# Side-chain replacements in a minibinder against FliN

The target is the flagellar motor switch protein FliN from Verrucomicrobiota.

Target sequence: MSAAVSPQNLDLVLDVPVNLSIELGSCQLPMREVLQLQVGSVVQLDKPADAPVDLLVNGKLIARGEVVVIEDRFGVKITEVIGGTQPA

Starting binder sequence: MSRRERRRLLRLLAKAFGFKVSEDGSWPDITLRVPLSGIEPAEPKETAKEFIKKYGKPPYAFRYPLSDEISLYIYVPRGGKGERPWVGIEG

A model of the two together, with the target as the first chain:
């Protein structure tokens, strides 16, 4: 018996405000370089922009996708959904 | 920038993007995690010059404010296989 899935529970979850974020990538820096970051510094991320990125809702991984830019708007084309409802 | 200002900047970066700065000599992983709702289109700034020098073309640019004075600029390549995003610190 599943008590976690009902129409009322889904409605409550859908009304919760969400922080949608993208994990674009990472880099490894020696500590002395981290401590020297300042205005004017640049950091190059380790993943190509066309590699899959992680999408998170409130810190939880929900999907992976590809970064797209359409008419100067930043977006993600979802390519994989993690444990969630299938997109339409 | 003074040492105090650098440490303030690191605290802003760590707070805004959820990365940890290790003080024990290990190499930190800095994971750039940006909220989609907090990113806005922008014109490239001085920190885009190195991107343009490397890739020969301007990036798409997006701004994410960290404070009243400091913003991150996220530079996304306009194409090109294997090109990597850059993050510039602007104030």
């Amino acid at each position: 018996m599943s008590a976690a899935v009902s129409p009322q529970n889904l409605d409550l979850v859908l009304d919760v405000p969400v922080n949608l974020s993208i994990e674009l990538g990472s880099c490894q820096l020696p500590m002395r370089e981290v401590l020297q970051l300042q205005v004017g510094s640049v950091v190059q991320l380790d993943k190509p922009a066309d590699a899959p990125v992680d999408l998170l809702v409130n810190g939880k991984l929900i999907a992976r996708g590809e970064v797209v830019v359409i008419e100067d708007r930043f977006g993600v084309k979802i390519t994989e959904v993690i444990g969630g409802t299938q997109p339409a | 920038m003074s040492r105090r200002e650098r440490r303030r900047l690191l605290r802003l970066l760590a707070k805004a993007f959820g990365f940890k700065v290790s003080e024990d000599g290990s190499w930190p992983d800095i994971t750039l995690r940006v909220p989609l709702s907090g990113i806005e289109p922008a014109e490239p700034k001085e920190t885009a010059k190195e991107f343009i020098k490397k890739y020969g073309k301007p990036p798409y640019a997006f701004r994410y404010p960290l404070s009243d004075e400091i913003s991150l600029y996220i530079y996304v390549p306009r194409g090109g296989k294997g090109e990597r995003p850059w993050v510039g610190i602007e104030g």

All structures and outcomes described here come from computation, and none from experiment.

## I39F and I89A

The candidate carrying I39F and I89A is predicted to associate with the target far less readily than the starting design, which remains the reference, meaning the best design so far. In binder strand 5, A89 keeps the backbone hydrogen bonds to target G40 and S41 but loses isoleucine's packing against Q38 and V39. Binder loop residue 39 still meets target F74, while binder L32 loses a backbone bond to target L24. Lost packing or crowding by the phenylalanine could each contribute.

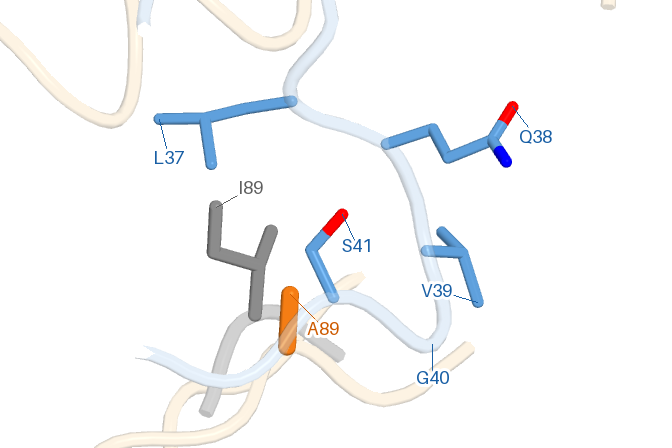
I89A beside target L37 to S41, with the old side chain in gray, the new one in orange and target residues in blue. In every panel, a dashed line is a polar contact in that particular model; the text counts only contacts that most of the models share.

## Y60N

For the Y60N candidate, predicted affinity holds steady, and the reference is unchanged. Asparagine in binder strand 3 rests against target V69 as tyrosine does, suggesting that this contact needs no aromatic ring.

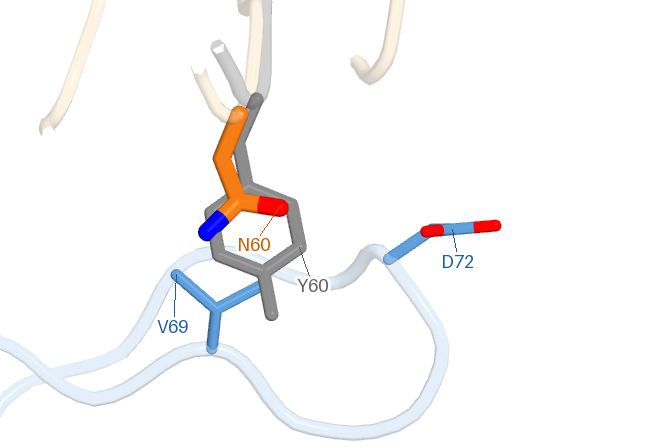
Y60N with target V69 and D72.

## P28A

P28A is expected to give a better binder, and this candidate becomes the reference. Proline in binder strand 2 only grazes target C27 to L29, whereas alanine forms a backbone hydrogen bond with target L29. Nearby, binder S26 gains one with target M31. Proline has no amide hydrogen to donate, so replacing it probably lets the strand pairing extend.

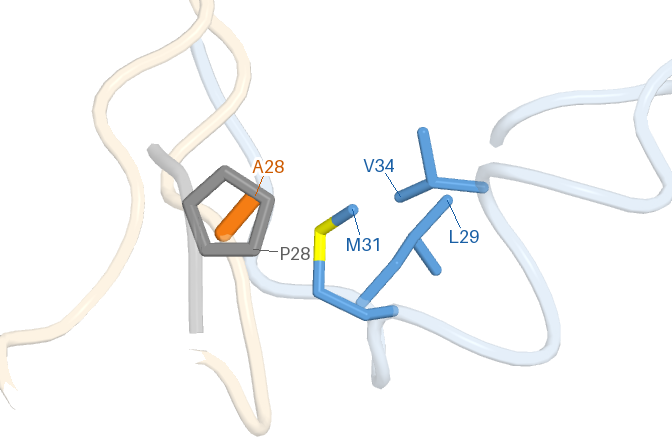
P28A with target L29, M31 and V34.

## L32R

Calculations indicate that L32R strongly disfavors complex formation, so leucine stays. This strand 2 position keeps its backbone bonds to target L24 and G25 and its contact with L45, but no longer packs against L24. The likely cost is placing a charge between nonpolar side chains, where it is poorly solvated.

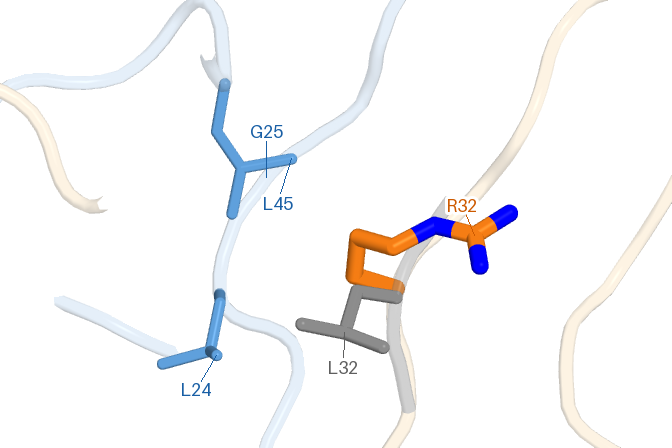
L32R with target L24, G25 and L45.

## L9A and F62D

As a variant of the reference, the candidate with L9A and F62D is modelled as a weaker binder and is set aside. In binder helix 1, A9 loses leucine's contact with target Q38. In strand 3, F62 spans target V69, R73 and F74, while aspartate reaches only F74. Both replacements remove nonpolar surface, and their effects cannot be separated.

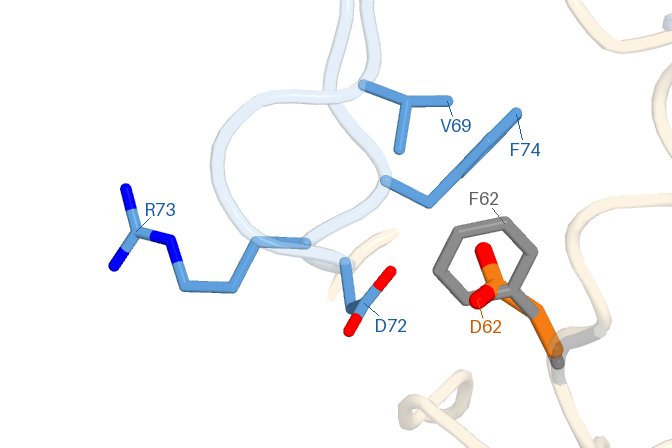
F62D with target V69, D72, R73 and F74.

## A28V

A28V seems to leave predicted affinity where it is, and alanine is retained. Valine preserves the backbone bond to target L29 and adds packing against target M31 and V34, while binder Y55 loses its hydrogen bond to target Q44. An available backbone amide appears to matter more here than extra bulk.

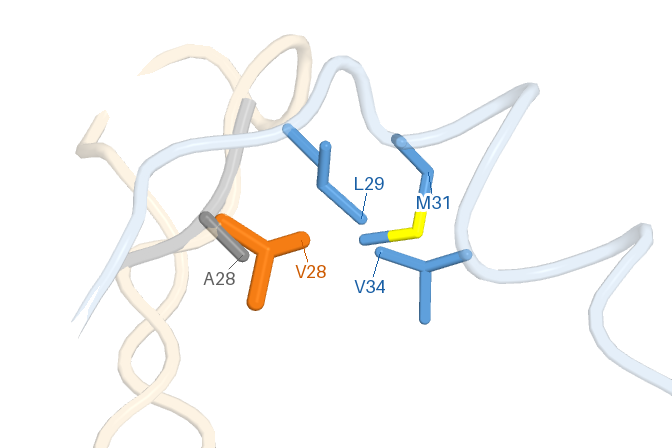
A28V with target L29, M31 and V34.

## L36I

The L36I candidate is predicted to associate about as readily as the reference, which stands. This binder loop residue keeps its backbone bond to target L20, and its packing shifts from target F74 to L20 and I22. One nonpolar contact apparently substitutes for another.

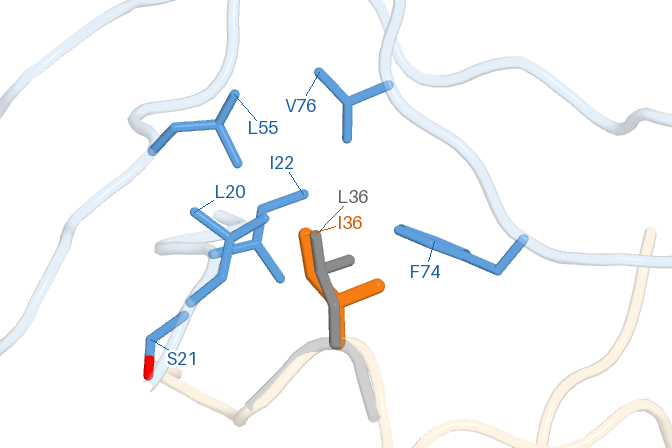
L36I among target residues including L20, I22 and F74.

## W27Y

With W27Y, computed affinity is essentially unchanged, and tryptophan stays. Either ring in binder strand 2 lies against target Q28, so the smaller aromatic seems to do the same job.

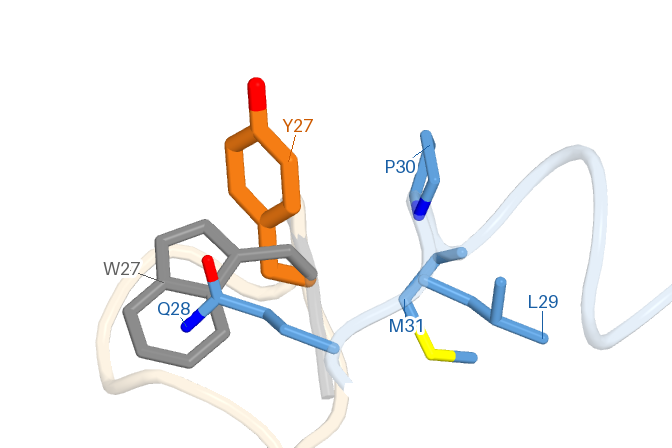
W27Y with target Q28 to M31.

## I74M and V76T

Together, I74M and V76T are expected to make a poorer binder, and neither is kept. Both lie in binder strand 4. Methionine maintains the contact with target L24, but threonine loses valine's packing against target F74. A hydroxyl may suit this nonpolar patch poorly, although a cost from methionine cannot be excluded.

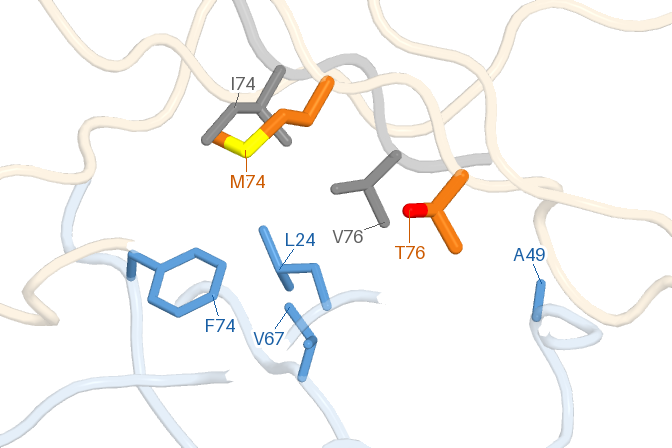
I74M and V76T with target L24, A49, V67 and F74.

## A28Q and V34K

In the calculations, A28Q with V34K disfavors complex formation, so the reference stands. Both strand 2 positions keep their backbone bonds, and glutamine adds packing against target M31 and V34. Elsewhere, contacts disappear, including the hydrogen bond from binder R6 to target L35. Lysine's charge beside nonpolar target I22 is a plausible cause, but neither replacement is tested alone.

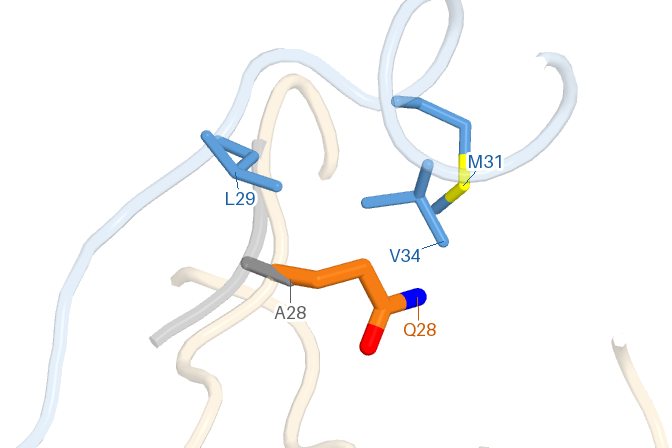
A28Q with target L29, M31 and V34.

## I39V

The I39V candidate is modelled as a weaker binder than the reference and is dropped. Both side chains reach target F74 from a binder loop, so the contacts do not explain the decline. Valine, one carbon smaller, may fill the space less well.

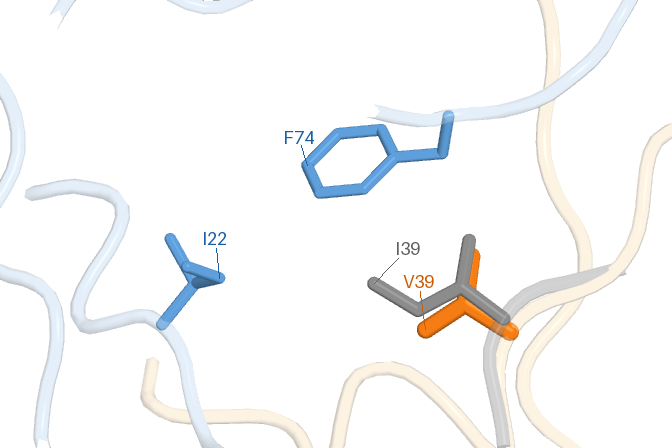
I39V with target I22 and F74.

## W27F

W27F appears to leave predicted affinity at the same level and is not carried forward. Phenylalanine retains the contact with target Q28 and adds one with P30, without evident benefit.

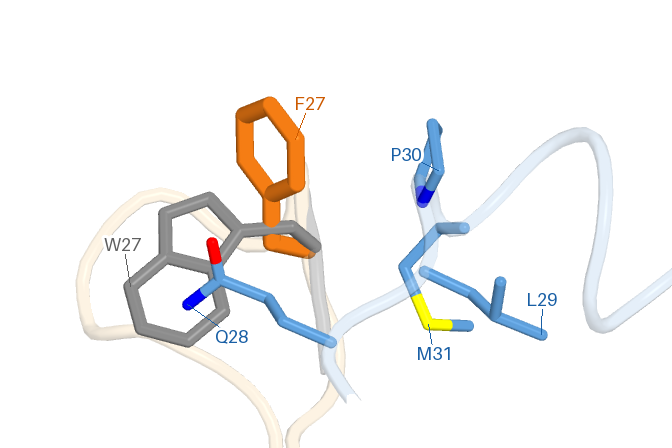
W27F with target Q28 to M31.

## I30L

The I30L candidate is predicted to associate more readily and becomes the reference, carrying P28A with it. Leucine keeps the strand 2 backbone bond to target C27 but loses isoleucine's packing against C27 and L29, while binder T31 gains a hydrogen bond to target S26. These contacts give no clear explanation, though moving the side-chain branch away from the backbone may let the strand settle differently.

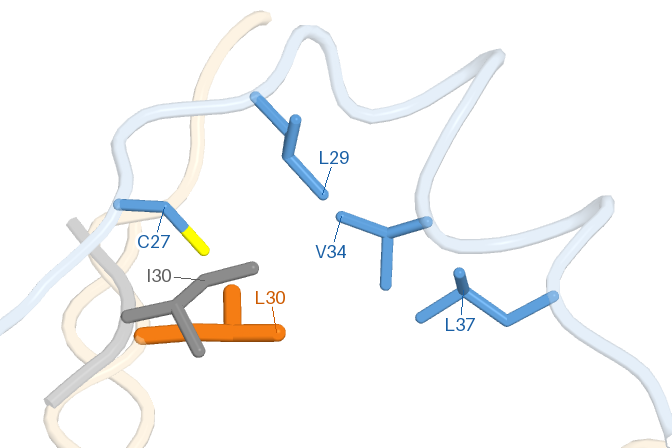
I30L with target C27, L29, V34 and L37.

## P85K

For P85K, predicted affinity holds steady, and proline is retained. Lysine in this binder loop keeps the backbone bond to target L45 and the packing against L45 and A49. It also lies against target L24 and hydrogen bonds to its backbone. Binder Y55 and R84 lose contacts with target Q44, however, which may offset the gains.

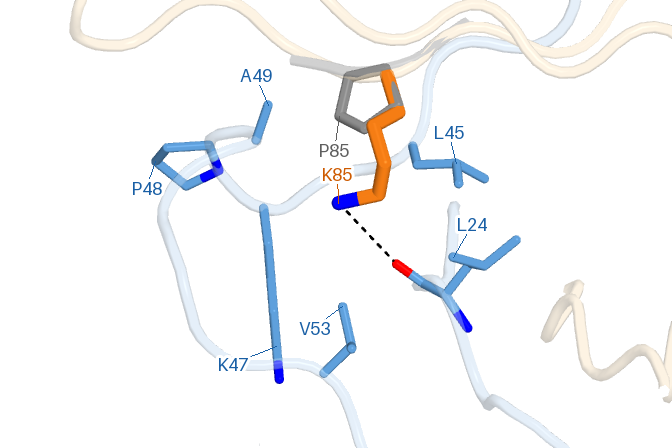
P85K among target residues including L24, L45 and A49.

## W27S

W27S is expected to give a binder on par with the reference, which stays. Tryptophan lies along target Q28, L29 and P30, whereas serine only brushes them. Taken with the tyrosine and phenylalanine candidates, this suggests that packing by binder position 27 contributes little.

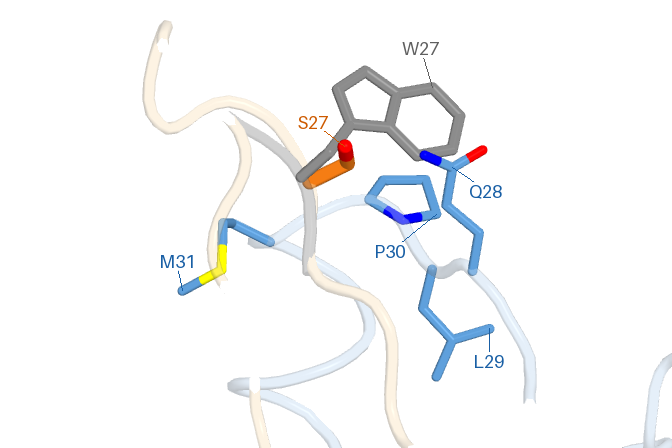
W27S with target Q28 to M31.

## L30E and E50D

Calculations indicate that L30E with E50D disfavors the complex, and both are discarded. Glutamate keeps the backbone bond to target C27 and packs against C27 and L29, but brings a charge to nonpolar surroundings. In binder helix 2, E50D removes only a glancing contact with target V42. Desolvation of the new glutamate is the likelier penalty, though the pairing leaves this unproven.

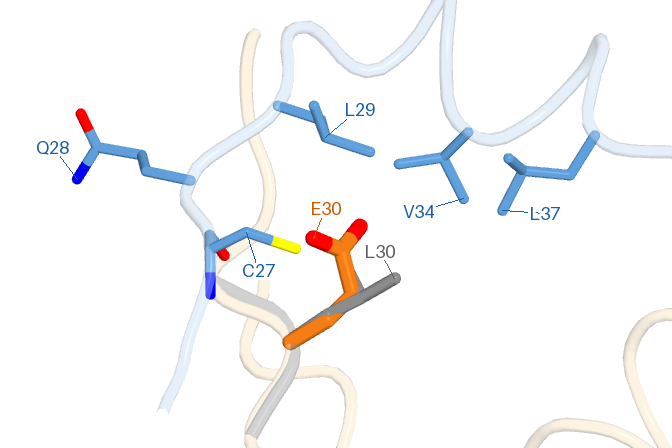
L30E with target C27, Q28, L29, V34 and L37.

## G18R and V76I

The candidate with G18R and V76I is modelled as a stronger binder and becomes the reference. Position 18 in binder strand 1 makes no lasting target contact before or after. In strand 4, valine by now only skims target V67 and F74, while isoleucine packs against F74. Binder D29 also gains a hydrogen bond to target S26. Better nonpolar filling is a reasonable explanation, although arginine could act indirectly.

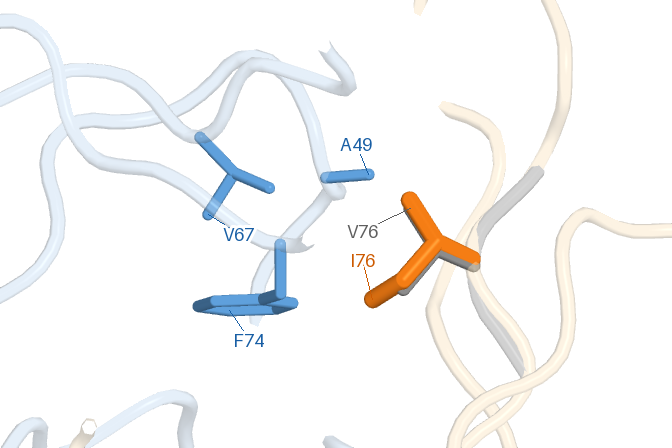
V76I with target A49, V67 and F74.

## R33V

R33V seems to leave predicted affinity unchanged, so arginine stays. Valine in binder strand 2 still touches target E23 but gives up the salt bridge to it and the contact with target S21. The ion pair may be worth little because water competes for both charges.

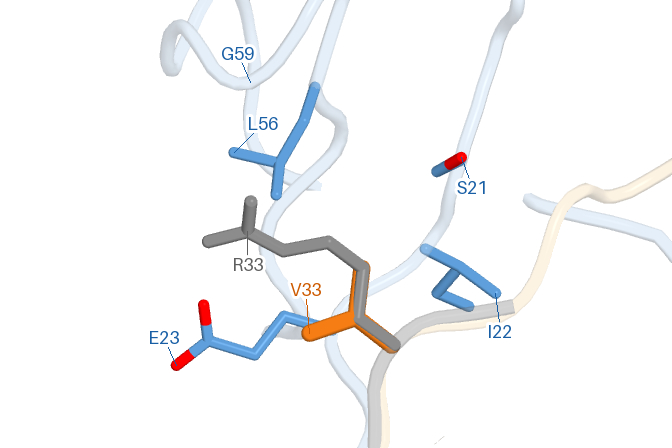
R33V among target residues including S21, E23 and L56.

## The resulting design and what FliN favors

The best design of the series carries G18R, P28A, I30L and V76I. It is predicted to bind far better than the start, with a confidently modelled interface.

Final binder sequence: MSRRERRRLLRLLAKAFRFKVSEDGSWADLTLRVPLSGIEPAEPKETAKEFIKKYGKPPYAFRYPLSDEISLYIYIPRGGKGERPWVGIEG

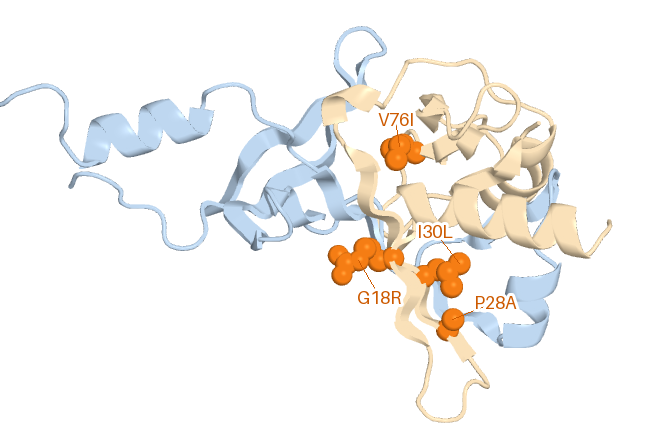
The final complex, with the target in pale blue, the binder in pale orange and side chains that differ from the start as orange spheres.

The predictions favor a binder that pairs its backbone with two stretches of the target. Binder residues 26 to 36 run along target L20 to M31, and binder residues 83 to 89 along target G40 to A49. Binder position 28 does better with a backbone amide hydrogen, and alanine is sufficient.

Around this pairing, the predictions favor nonpolar side chains of the appropriate shape: leucine at binder position 30, leucine at 32 against target L24, and isoleucine at 39 against target F74. Leucine and isoleucine serve equally at binder position 36. Paired replacements lend less certain support to binder V34, F62, I76 and I89, while binder positions 27, 33, 60 and 85 tolerate the alternatives tried.

The features to avoid in the binder are proline at 28, arginine at 32 and a shortened side chain at 39, and probably also charges at 30, 34 or 62 and a polar group at 76. Added contacts alone do not reliably raise predicted affinity; the chemistry and fit of each side chain appear to matter more.